The starting design is a nanobody (VHH) modelled against a DUF1353 domain-containing protein from unclassified Caudoviricetes.

Target sequence: MSEFVFAKPKVEFDYTNGTMVLLEDYVTPECTVPKGFRSNGASTGRALQSFYPSFHTYLPAALVHDYMYATGMWSREEADKLFKYNMEVRLKLSWRYYQLMYVAVRVGGESHYKGKK

Starting nanobody: QLQLVETGGGLVKPGGSLRLSCVVSGFDIFVLYMAWVRQAPGKELEWVSSINRLADSTYYEDSVKGRFTISTDNAKNTLYLQMSSLKPEDTAVYYCARIDSGGAGSVDGLTHWGQGTQVTVSS

A model of the two together, with the target as the first chain:
């Protein structure tokens, strides 16, 4: 049983670019997302971004996911599975929400994934 | 405090079997890449196998594929390596490790490891 609870990330929103910038290191059991990392929380594909624009609902899961996509530290499929786990188990989002977001990254995430190695 | 403790090593004849265990405290192994690595006398550290239960991912170095099985018991927070068809070339100190990089093939992402357990395969 995981006992990890996400802290609230400290971010500055850059509305001109539609991104957020992490203001201090964000530590999770799986990785540390470094201060200065820039994320739009949107490895999810364009259609779902129009449907669920609110970052605060899933922000901790999205930060980790964007970081893993940017670094390639885990495979795309592995990062996507962690994204679902973080939303379902750690953030306790409803089934409809985390399932839709998971499907979105499985279908639309490949072009955002920077890893191959 | 994070601790990894390996047990189960020993002396075994070629063709024999051993089961290595690693009890982990201080973090939940279910969501992490865990690995077995080994170091034979006078040689560099070698990656053997990795597992991530959350991702349903397991990987093996080519020379142990089909002979070694990595597994976990998440209720006990314990990592296992079942070794069979052991060869003299498998003689090494085996370490249980946490590794940041996923997939097969590298010791570069090792962040934590235990004290090791000696496996000796000899007639």
């Amino acid at each position: 049983m995981s006992e990890f609870v996400f802290a609230k990330p400290k971010v500055e929103f850059d509305y001109t670019n539609g991104t957020m910038v992490l203001l201090e290191d964000y530590v999770t059991p799986e990785c540390t997302v470094p201060k200065g990392f820039r994320s739009n929380g949107a490895s999810t594909g364009r259609a779902l971004q129009s449907f669920y624009p609110s970052f605060h609902t899933y922000l901790p899961a999205a930060l980790v996911h964007d970081y893993m996509y940017a670094t390639g530290m885990w495979s795309r499929e592995e990062a996507d599975k962690l994204f679902k786990y973080n939303m379902e188990v750690r953030l306790k989002l409803s089934w409809r929400y985390y399932q839709l977001m998971y499907v979105a990254v499985r279908v639309g995430g490949e072009s955002h994934y920077k890893g191959k190695k | 405090q994070l601790q990894l403790v390996e047990t189960g090593g020993g002396l075994v004849k070629p063709g024999g079997s051993l089961r290595l265990s690693c009890v982990v405290s201080g973090f939940d192994i279910f969501v992490l890449y865990m690995a077995w690595v080994r170091q034979a006398p006078g040689k560099e550290l070698e990656w053997v196998s990795s597992i991530n239960r959350l991702a349903d991912s397991t990987y093996y170095e080519d020379s142990v594929k089909g002979r070694f099985t990595i597994s976990t018991d998440n209720a006990k927070n314990t990592l296992y390596l079942q070794m069979s068809s052991l060869k003299p070339e498998d003689t090494a100190v085996y370490y249980c490790a946490r590794i940041d990089s996923g997939g097969a093939g590298s010791v570069d992402g090792l962040t934590h490891w235990g004290q090791g357990t000696q496996v000796t395969v000899s007639s």

Residues are numbered sequentially along each chain, not by an antibody scheme, and belong to the binder unless marked as the target's. All structures here are predictions, and computation also decides whether a substitution helps, hurts or makes no difference.

The nanobody sits across a helical face of the target and the neighbouring loops. In CDR1, F30 and V31 lie against target Y85, and V31 also meets target E30. Y33 rests on target W74 and E78 and hydrogen-bonds to the glutamate, as do S57 and Y59 of CDR2. Nearby, L54 covers target L82 and Y85. In CDR3, R98 and G102 hydrogen-bond to the backbone of target P29 and M73, respectively.

## Candidate 1: F30Y/A55M

F30 lies against target Y85, while A55 in CDR2 touches target E78 and makes a backbone hydrogen bond to target K81. The thing to know about F30Y/A55M is that it is predicted to strengthen the interaction, so it becomes the baseline, the design to beat.

Y30 stays on target Y85, and M55 stretches along target E77 and E78. The binder shifts: D28 gains bonds to target Y85 and R90, and V31 reaches target L82, while Y33 leaves target W74 and S57 and R98 lose their hydrogen bonds. Methionine's reach may help, but neither substitution is tested alone.

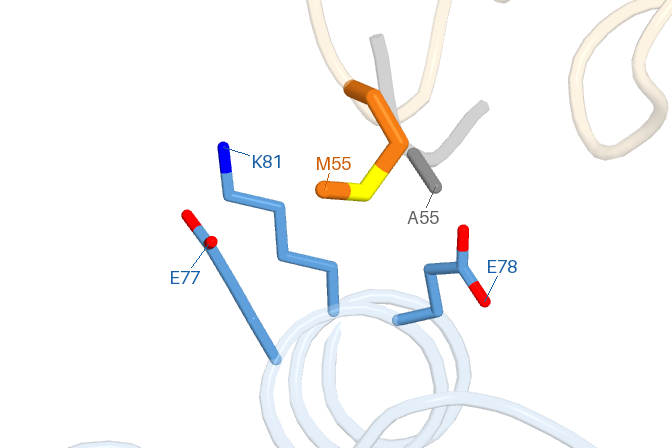
A55M beside target E77, E78 and K81, with the old side chain gray, the new one orange and target residues blue. The close-ups each come from a single predicted structure, whose polar contacts are dashed; only those that persist from model to model count as bonds in the text.

## Candidate 2: F27Y/V31D

In CDR1, F27 grazes target P29, and V31 nestles among target E30, L82 and Y85. The F27Y/V31D variant is expected to bind far more weakly than the baseline.

No reliable pose emerges. Aspartate would put a negative charge beside target E30 and against nonpolar surface, a plausible cause, though F27Y may contribute.

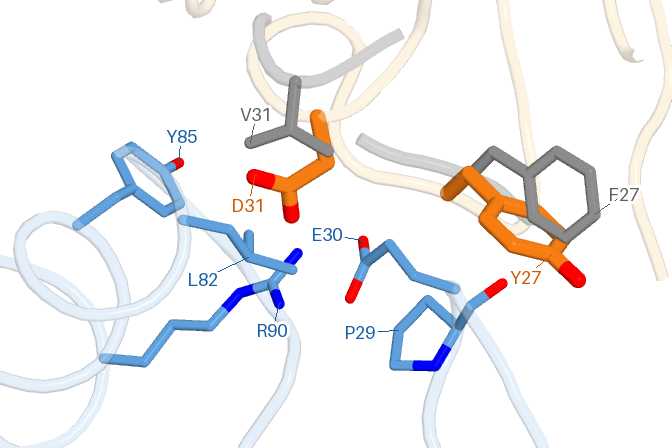
F27Y/V31D with target P29, E30, L82 and Y85.

## Candidate 3: Y30F/V31E

Y30, on target Y85, reverts to phenylalanine, while glutamate replaces V31 against target E30, L82 and Y85. In summary, Y30F/V31E is a large predicted setback.

The binder cannot be placed with confidence. Since the starting design accommodates F30, suspicion falls on another acid facing target E30.

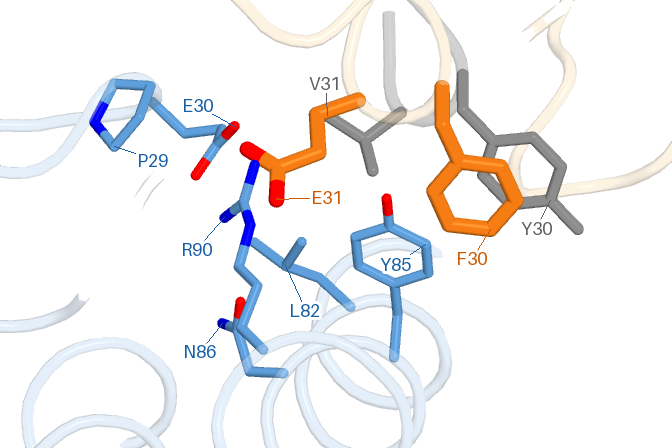
Y30F/V31E with target E30, L82, Y85 and R90.

## Candidate 4: V31M/L54M

V31 and L54 share target L82 and Y85, with V31 also touching target E30 and L54 target K81. With V31M/L54M, the modelled binder appears to hold the target much less tightly.

Its position is uncertain. Two flexible methionines may fit this patch less well than compact, branched side chains, although their effects cannot be separated.

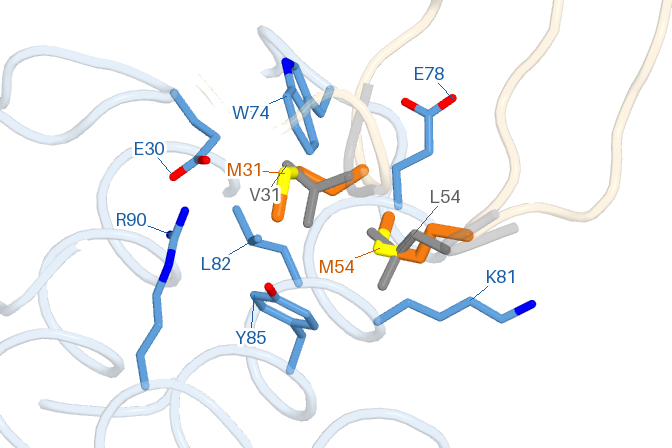
V31M/L54M with target E30, K81, L82 and Y85.

## Candidate 5: V31T

V31, still against target E30, L82 and Y85, trades a methyl group for a hydroxyl. The point about V31T is that it strengthens the predicted interaction, and it joins the baseline.

T31 keeps all those neighbours and adds a hydrogen bond to target E30. Threonine probably suits this partly polar site because it offers a donor while retaining valine's shape. Elsewhere, L32 meets target E30, and Y33 and M55 meet target W74, while D28 loses its bonds to target Y85 and R90 and L54 leaves target K81.

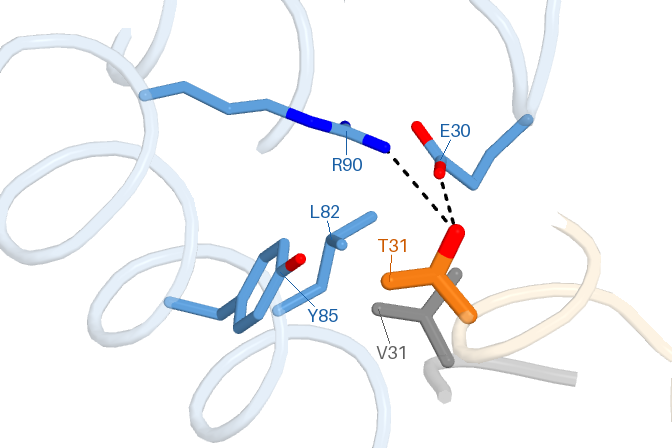
V31T with target E30, L82, Y85 and R90.

## Candidate 6: D100L

D100 in CDR3 makes a backbone hydrogen bond to target W74. The D100L variant is expected to show stronger binding than the baseline and is carried forward.

L100 makes the same bond, so the contacts do not explain the gain. Removing a negative charge in the vicinity of target E30 is one possibility.

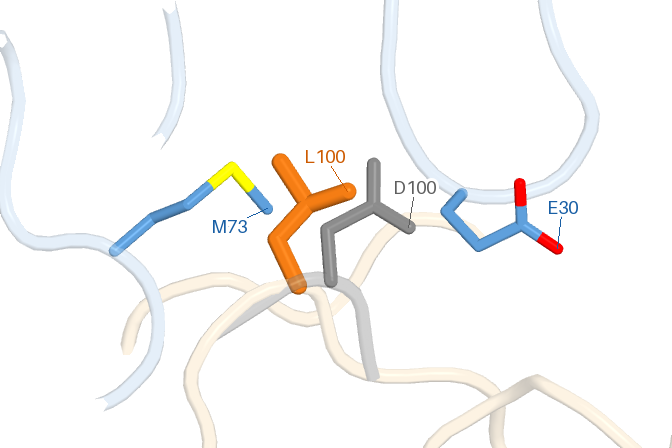
D100L with target E30 and M73.

## Candidate 7: Y33H

Y33 rests on target W74 and E78, hydrogen-bonding to the latter. Y33H amounts to a roughly neutral change in predicted binding, and the baseline keeps tyrosine.

H33 holds on to target W74 but not E78. D28 also leaves target M1, and T31 loses a hydrogen bond to target R90 that the baseline now has. Tyrosine's bond to the glutamate therefore seems dispensable.

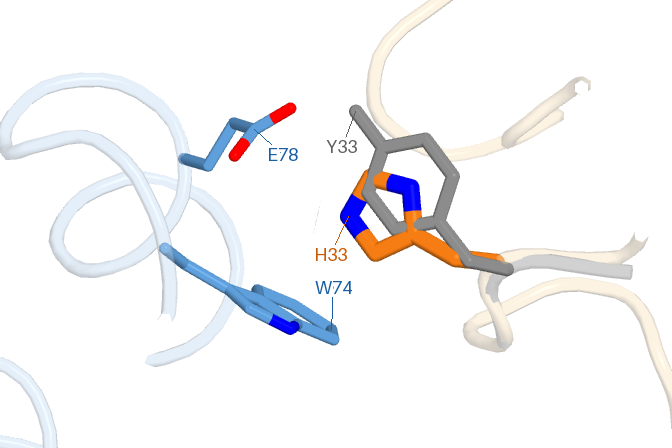
Y33H with target W74 and E78.

## Candidate 8: R98L/S101R

In the current CDR3, R98 again hydrogen-bonds to the backbone of target P29, and S101 brushes target M73 and W74. With R98L/S101R, the binder is predicted to bind far less tightly.

R101 lies against target M73 and W74 and bonds to the methionine's backbone, but L98 has no lasting contact. Losing the R98 anchor may outweigh those gains, or R101 may carry its own cost. New contacts alone do not guarantee a better design.

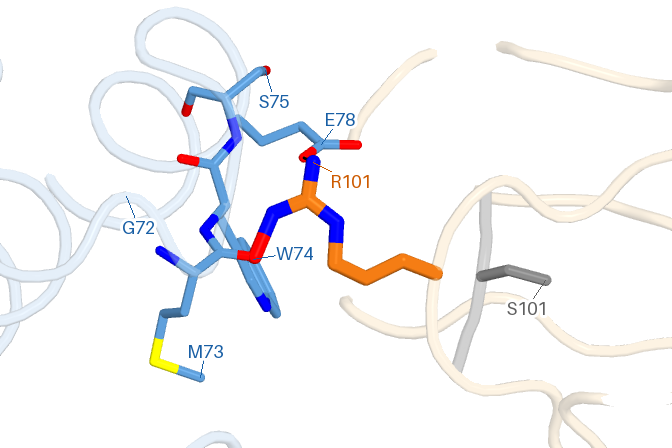
S101R with target G72, M73, W74 and S75.

## Candidate 9: Y33R

Arginine replaces the Y33 ring that lies on target W74 and E78. What matters about Y33R is that it greatly weakens the computed interaction.

A positive charge looks attractive beside target E78, yet no dependable pose results. Arginine's long side chain and broad tip may not fit here.

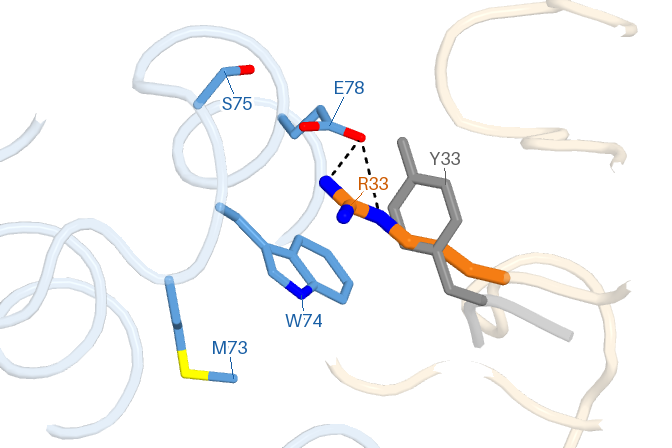
Y33R with target M73, W74, S75 and E78.

## Candidate 10: Y30K

Y30 sets its ring against target Y85. The Y30K variant is expected to show much weaker binding than the baseline.

K30 finds no stable partner, T31 loses its bond to target R90, and L54 leaves target L82. Both phenylalanine and tyrosine engage target Y85, which suggests that a ring here steadies the surrounding interface.

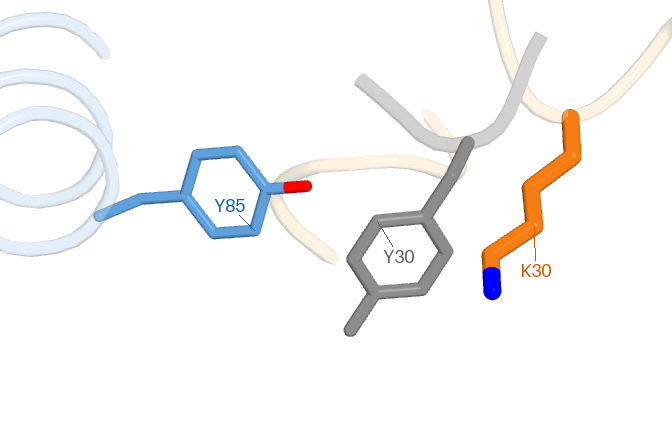
Y30K with target Y85.

## Candidate 11: Y33K/G102A

Y33 contacts target W74 and E78, while G102 in CDR3 bonds backbone to backbone with target M73. The computed verdict on Y33K/G102A is a large setback.

K33 keeps target W74 and forms a salt bridge with target E78, but A102 loses the backbone bond. L32 also leaves target P29 and E30, and L54 leaves target Y85. The loop may need glycine's small size or backbone freedom, though this pair cannot establish that.

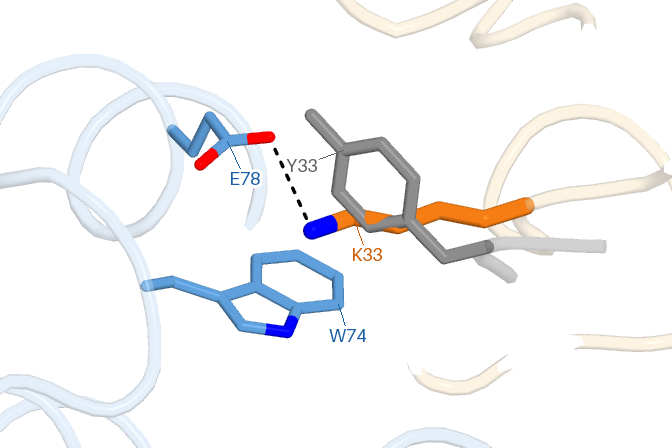
Y33K with target W74 and E78.

## Candidate 12: M55D

M55 lies along target W74, E78 and K81. With M55D, the binder appears in the prediction to bind much less tightly.

There is no trustworthy pose to inspect. Aspartate removes nonpolar surface and brings a negative charge toward target E78, and either could be costly.

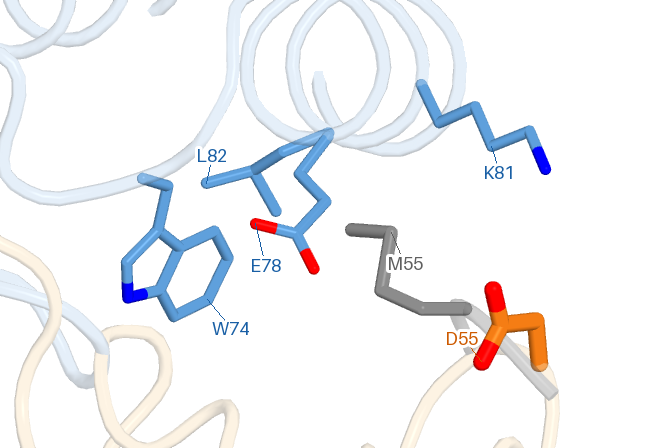
M55D with target W74, E78, K81 and L82.

## Candidate 13: Y33R/L54F

Y33 sits on target W74 and E78, and L54 on target L82 and Y85. The thing to know about Y33R/L54F is that it sharply weakens the predicted interaction.

The binder finds no convincing placement. Y33R does this by itself, so the pair says little about phenylalanine at position 54.

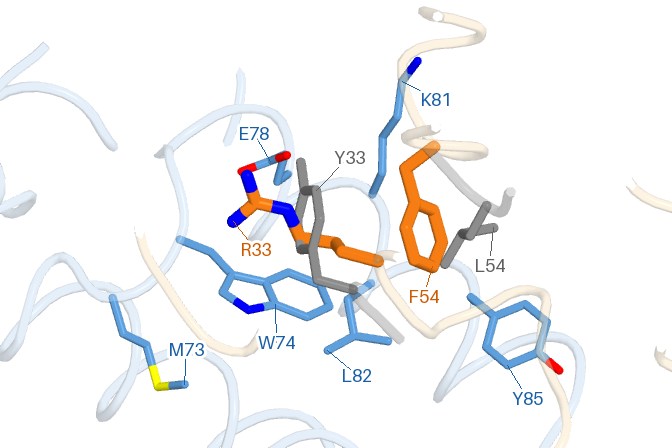
Y33R/L54F with target W74, E78, L82 and Y85.

## Candidate 14: T31S/Y33T

T31 hydrogen-bonds to target E30 and R90 and touches target L82 and Y85, while Y33 covers target W74 and E78. The T31S/Y33T variant is expected to bind far more weakly than the baseline.

The pose is unresolved. Both side chains keep a hydroxyl but shrink, so lost packing at either site is a reasonable guess.

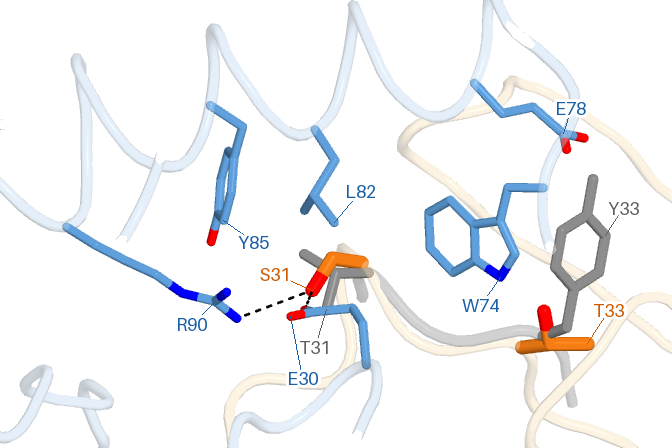
T31S/Y33T with target E30, W74, E78, L82 and Y85.

## Candidate 15: Y33K/N52L

Y33 engages target W74 and E78, whereas N52 in CDR2 only skims that tryptophan. In summary, Y33K/N52L is a predicted improvement, and both substitutions enter the baseline.

K33 lies against target W74 and forms a salt bridge with target E78, and L52 settles against both. L54 gains target K81 and L100 gains target M73, while M55 trades target W74 for E77 and L32 leaves target E30.

Lysine makes the same salt bridge in candidate 11, so the bridge alone does not ensure a gain. The difference probably lies in leucine's added packing, the retained G102, or both.

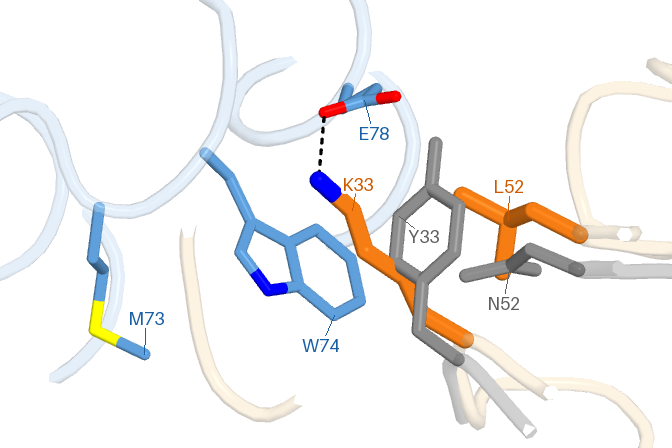
Y33K/N52L with target M73, W74 and E78.

## Candidate 16: L52R/G102S

L52 rests on target W74 and E78, and G102 bonds to the backbone of target M73. With L52R/G102S, the modelled binder appears to bind far less tightly.

R52 keeps target W74 and forms a salt bridge with target E78, but K33 loses both partners. S102 only grazes target M73. Competition between two positive side chains could explain the drop, as could losing glycine's backbone bond again.

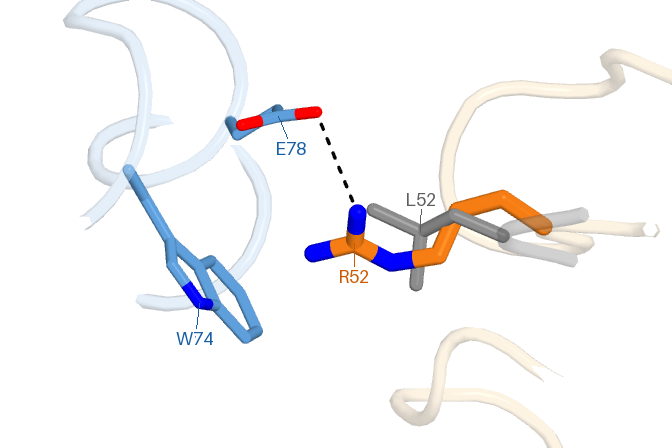
L52R with target W74 and E78.

## Candidate 17: L54W/M55K

L54 covers target K81, L82 and Y85, and M55 runs along target E77, E78 and K81. The point about L54W/M55K is that it is predicted to weaken the interaction greatly.

No clear pose emerges. Tryptophan may be too bulky, and lysine, despite the nearby glutamates, would also sit close to target K81.

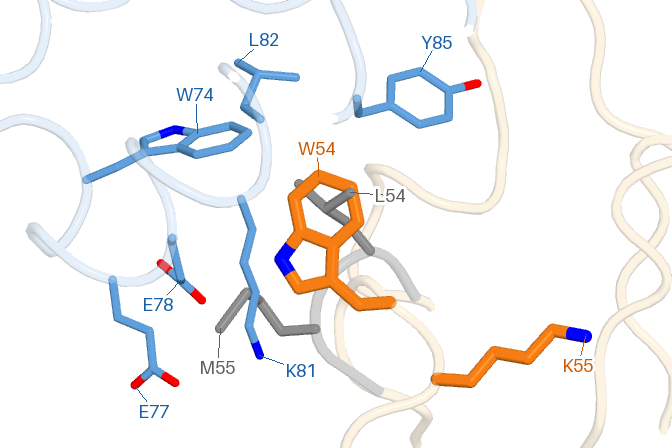
L54W/M55K with target E77, E78, K81, L82 and Y85.

## Candidate 18: L32K/L54E

L32 in CDR1 touches target P29, and L54 lies on target K81, L82 and Y85. The L32K/L54E variant is expected to show much weaker binding than the baseline.

The binder's placement is unreliable. Both substitutions put charges on largely nonpolar contacts, where shedding water is probably expensive.

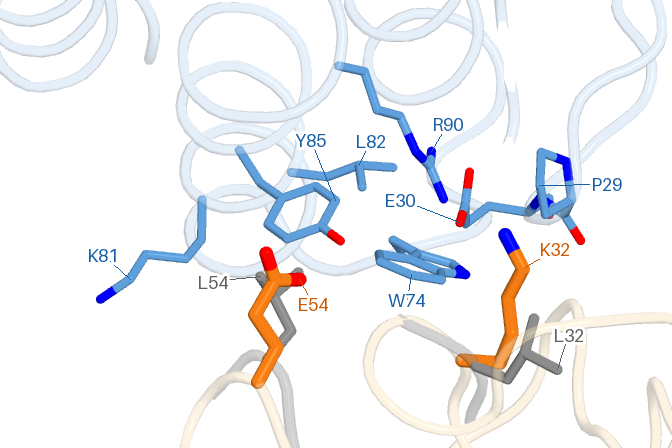
L32K/L54E with target P29, E30, K81, L82 and Y85.

## Candidate 19: I99V

I99 in CDR3 has no persistent contact with the target. The computed verdict on I99V is an essentially neutral change, so the baseline keeps isoleucine.

V99 likewise stays clear of the target, which probably explains the tolerance. Framework residue N77 loses its contact with target M1 at no evident cost.

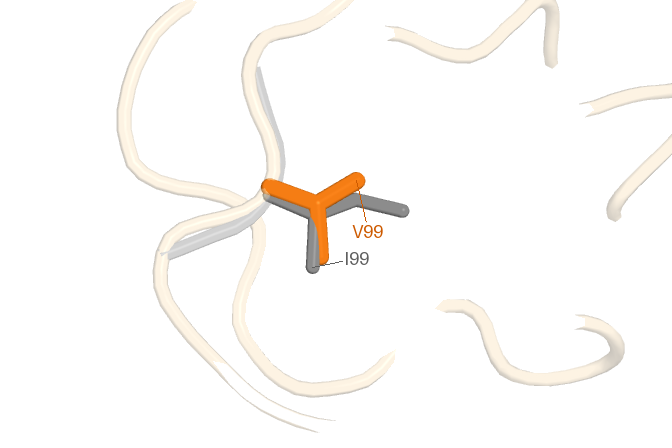
I99V, with no target residue close enough to draw.

## The final design

The best design is candidate 15, which carries F30Y/V31T/Y33K/N52L/A55M/D100L. It is predicted to bind far better than the start, and its interface is modelled with confidence.

Final nanobody: QLQLVETGGGLVKPGGSLRLSCVVSGFDIYTLKMAWVRQAPGKELEWVSSILRLMDSTYYEDSVKGRFTISTDNAKNTLYLQMSSLKPEDTAVYYCARILSGGAGSVDGLTHWGQGTQVTVSS

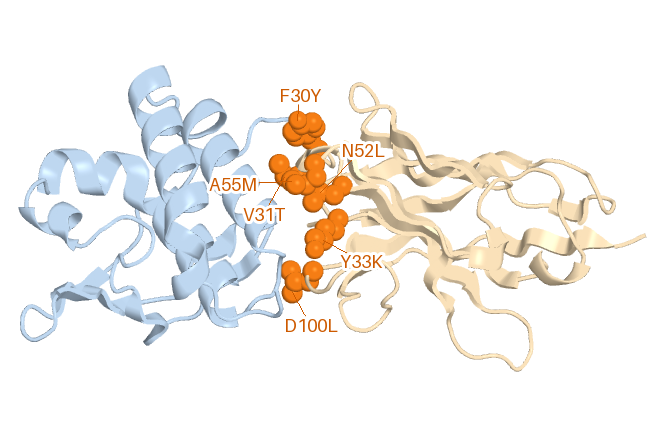
The final complex, with the target pale blue, the binder pale orange and side chains that differ from the start as orange spheres.

## What this target wants from a binder

Around target L82 and Y85, the predictions favor an aromatic ring at binder position 30, threonine at 31 and leucine at 54. Threonine packs like valine while hydrogen-bonding to target E30 and R90. Every replacement for L54 fares badly, although each comes with a second substitution.

Around target W74 and E78, they favor lysine at 33 together with leucine at 52, giving a salt bridge flanked by nonpolar packing, with methionine at 55 along the helix. Tyrosine and histidine are also workable at 33 alongside N52.

At the target's loops, they favor leucine over aspartate at 100, and appear to favor keeping R98 and G102, which bond to the backbone of target P29 and M73. Position 99 accepts isoleucine or valine.

The clearest things to avoid, each tested alone, are lysine at 30, arginine at 33 and aspartate at 55. With less certainty, the paired predictions also argue against acids at 31, charged or much larger side chains at 54, and a second positive residue competing for target E78.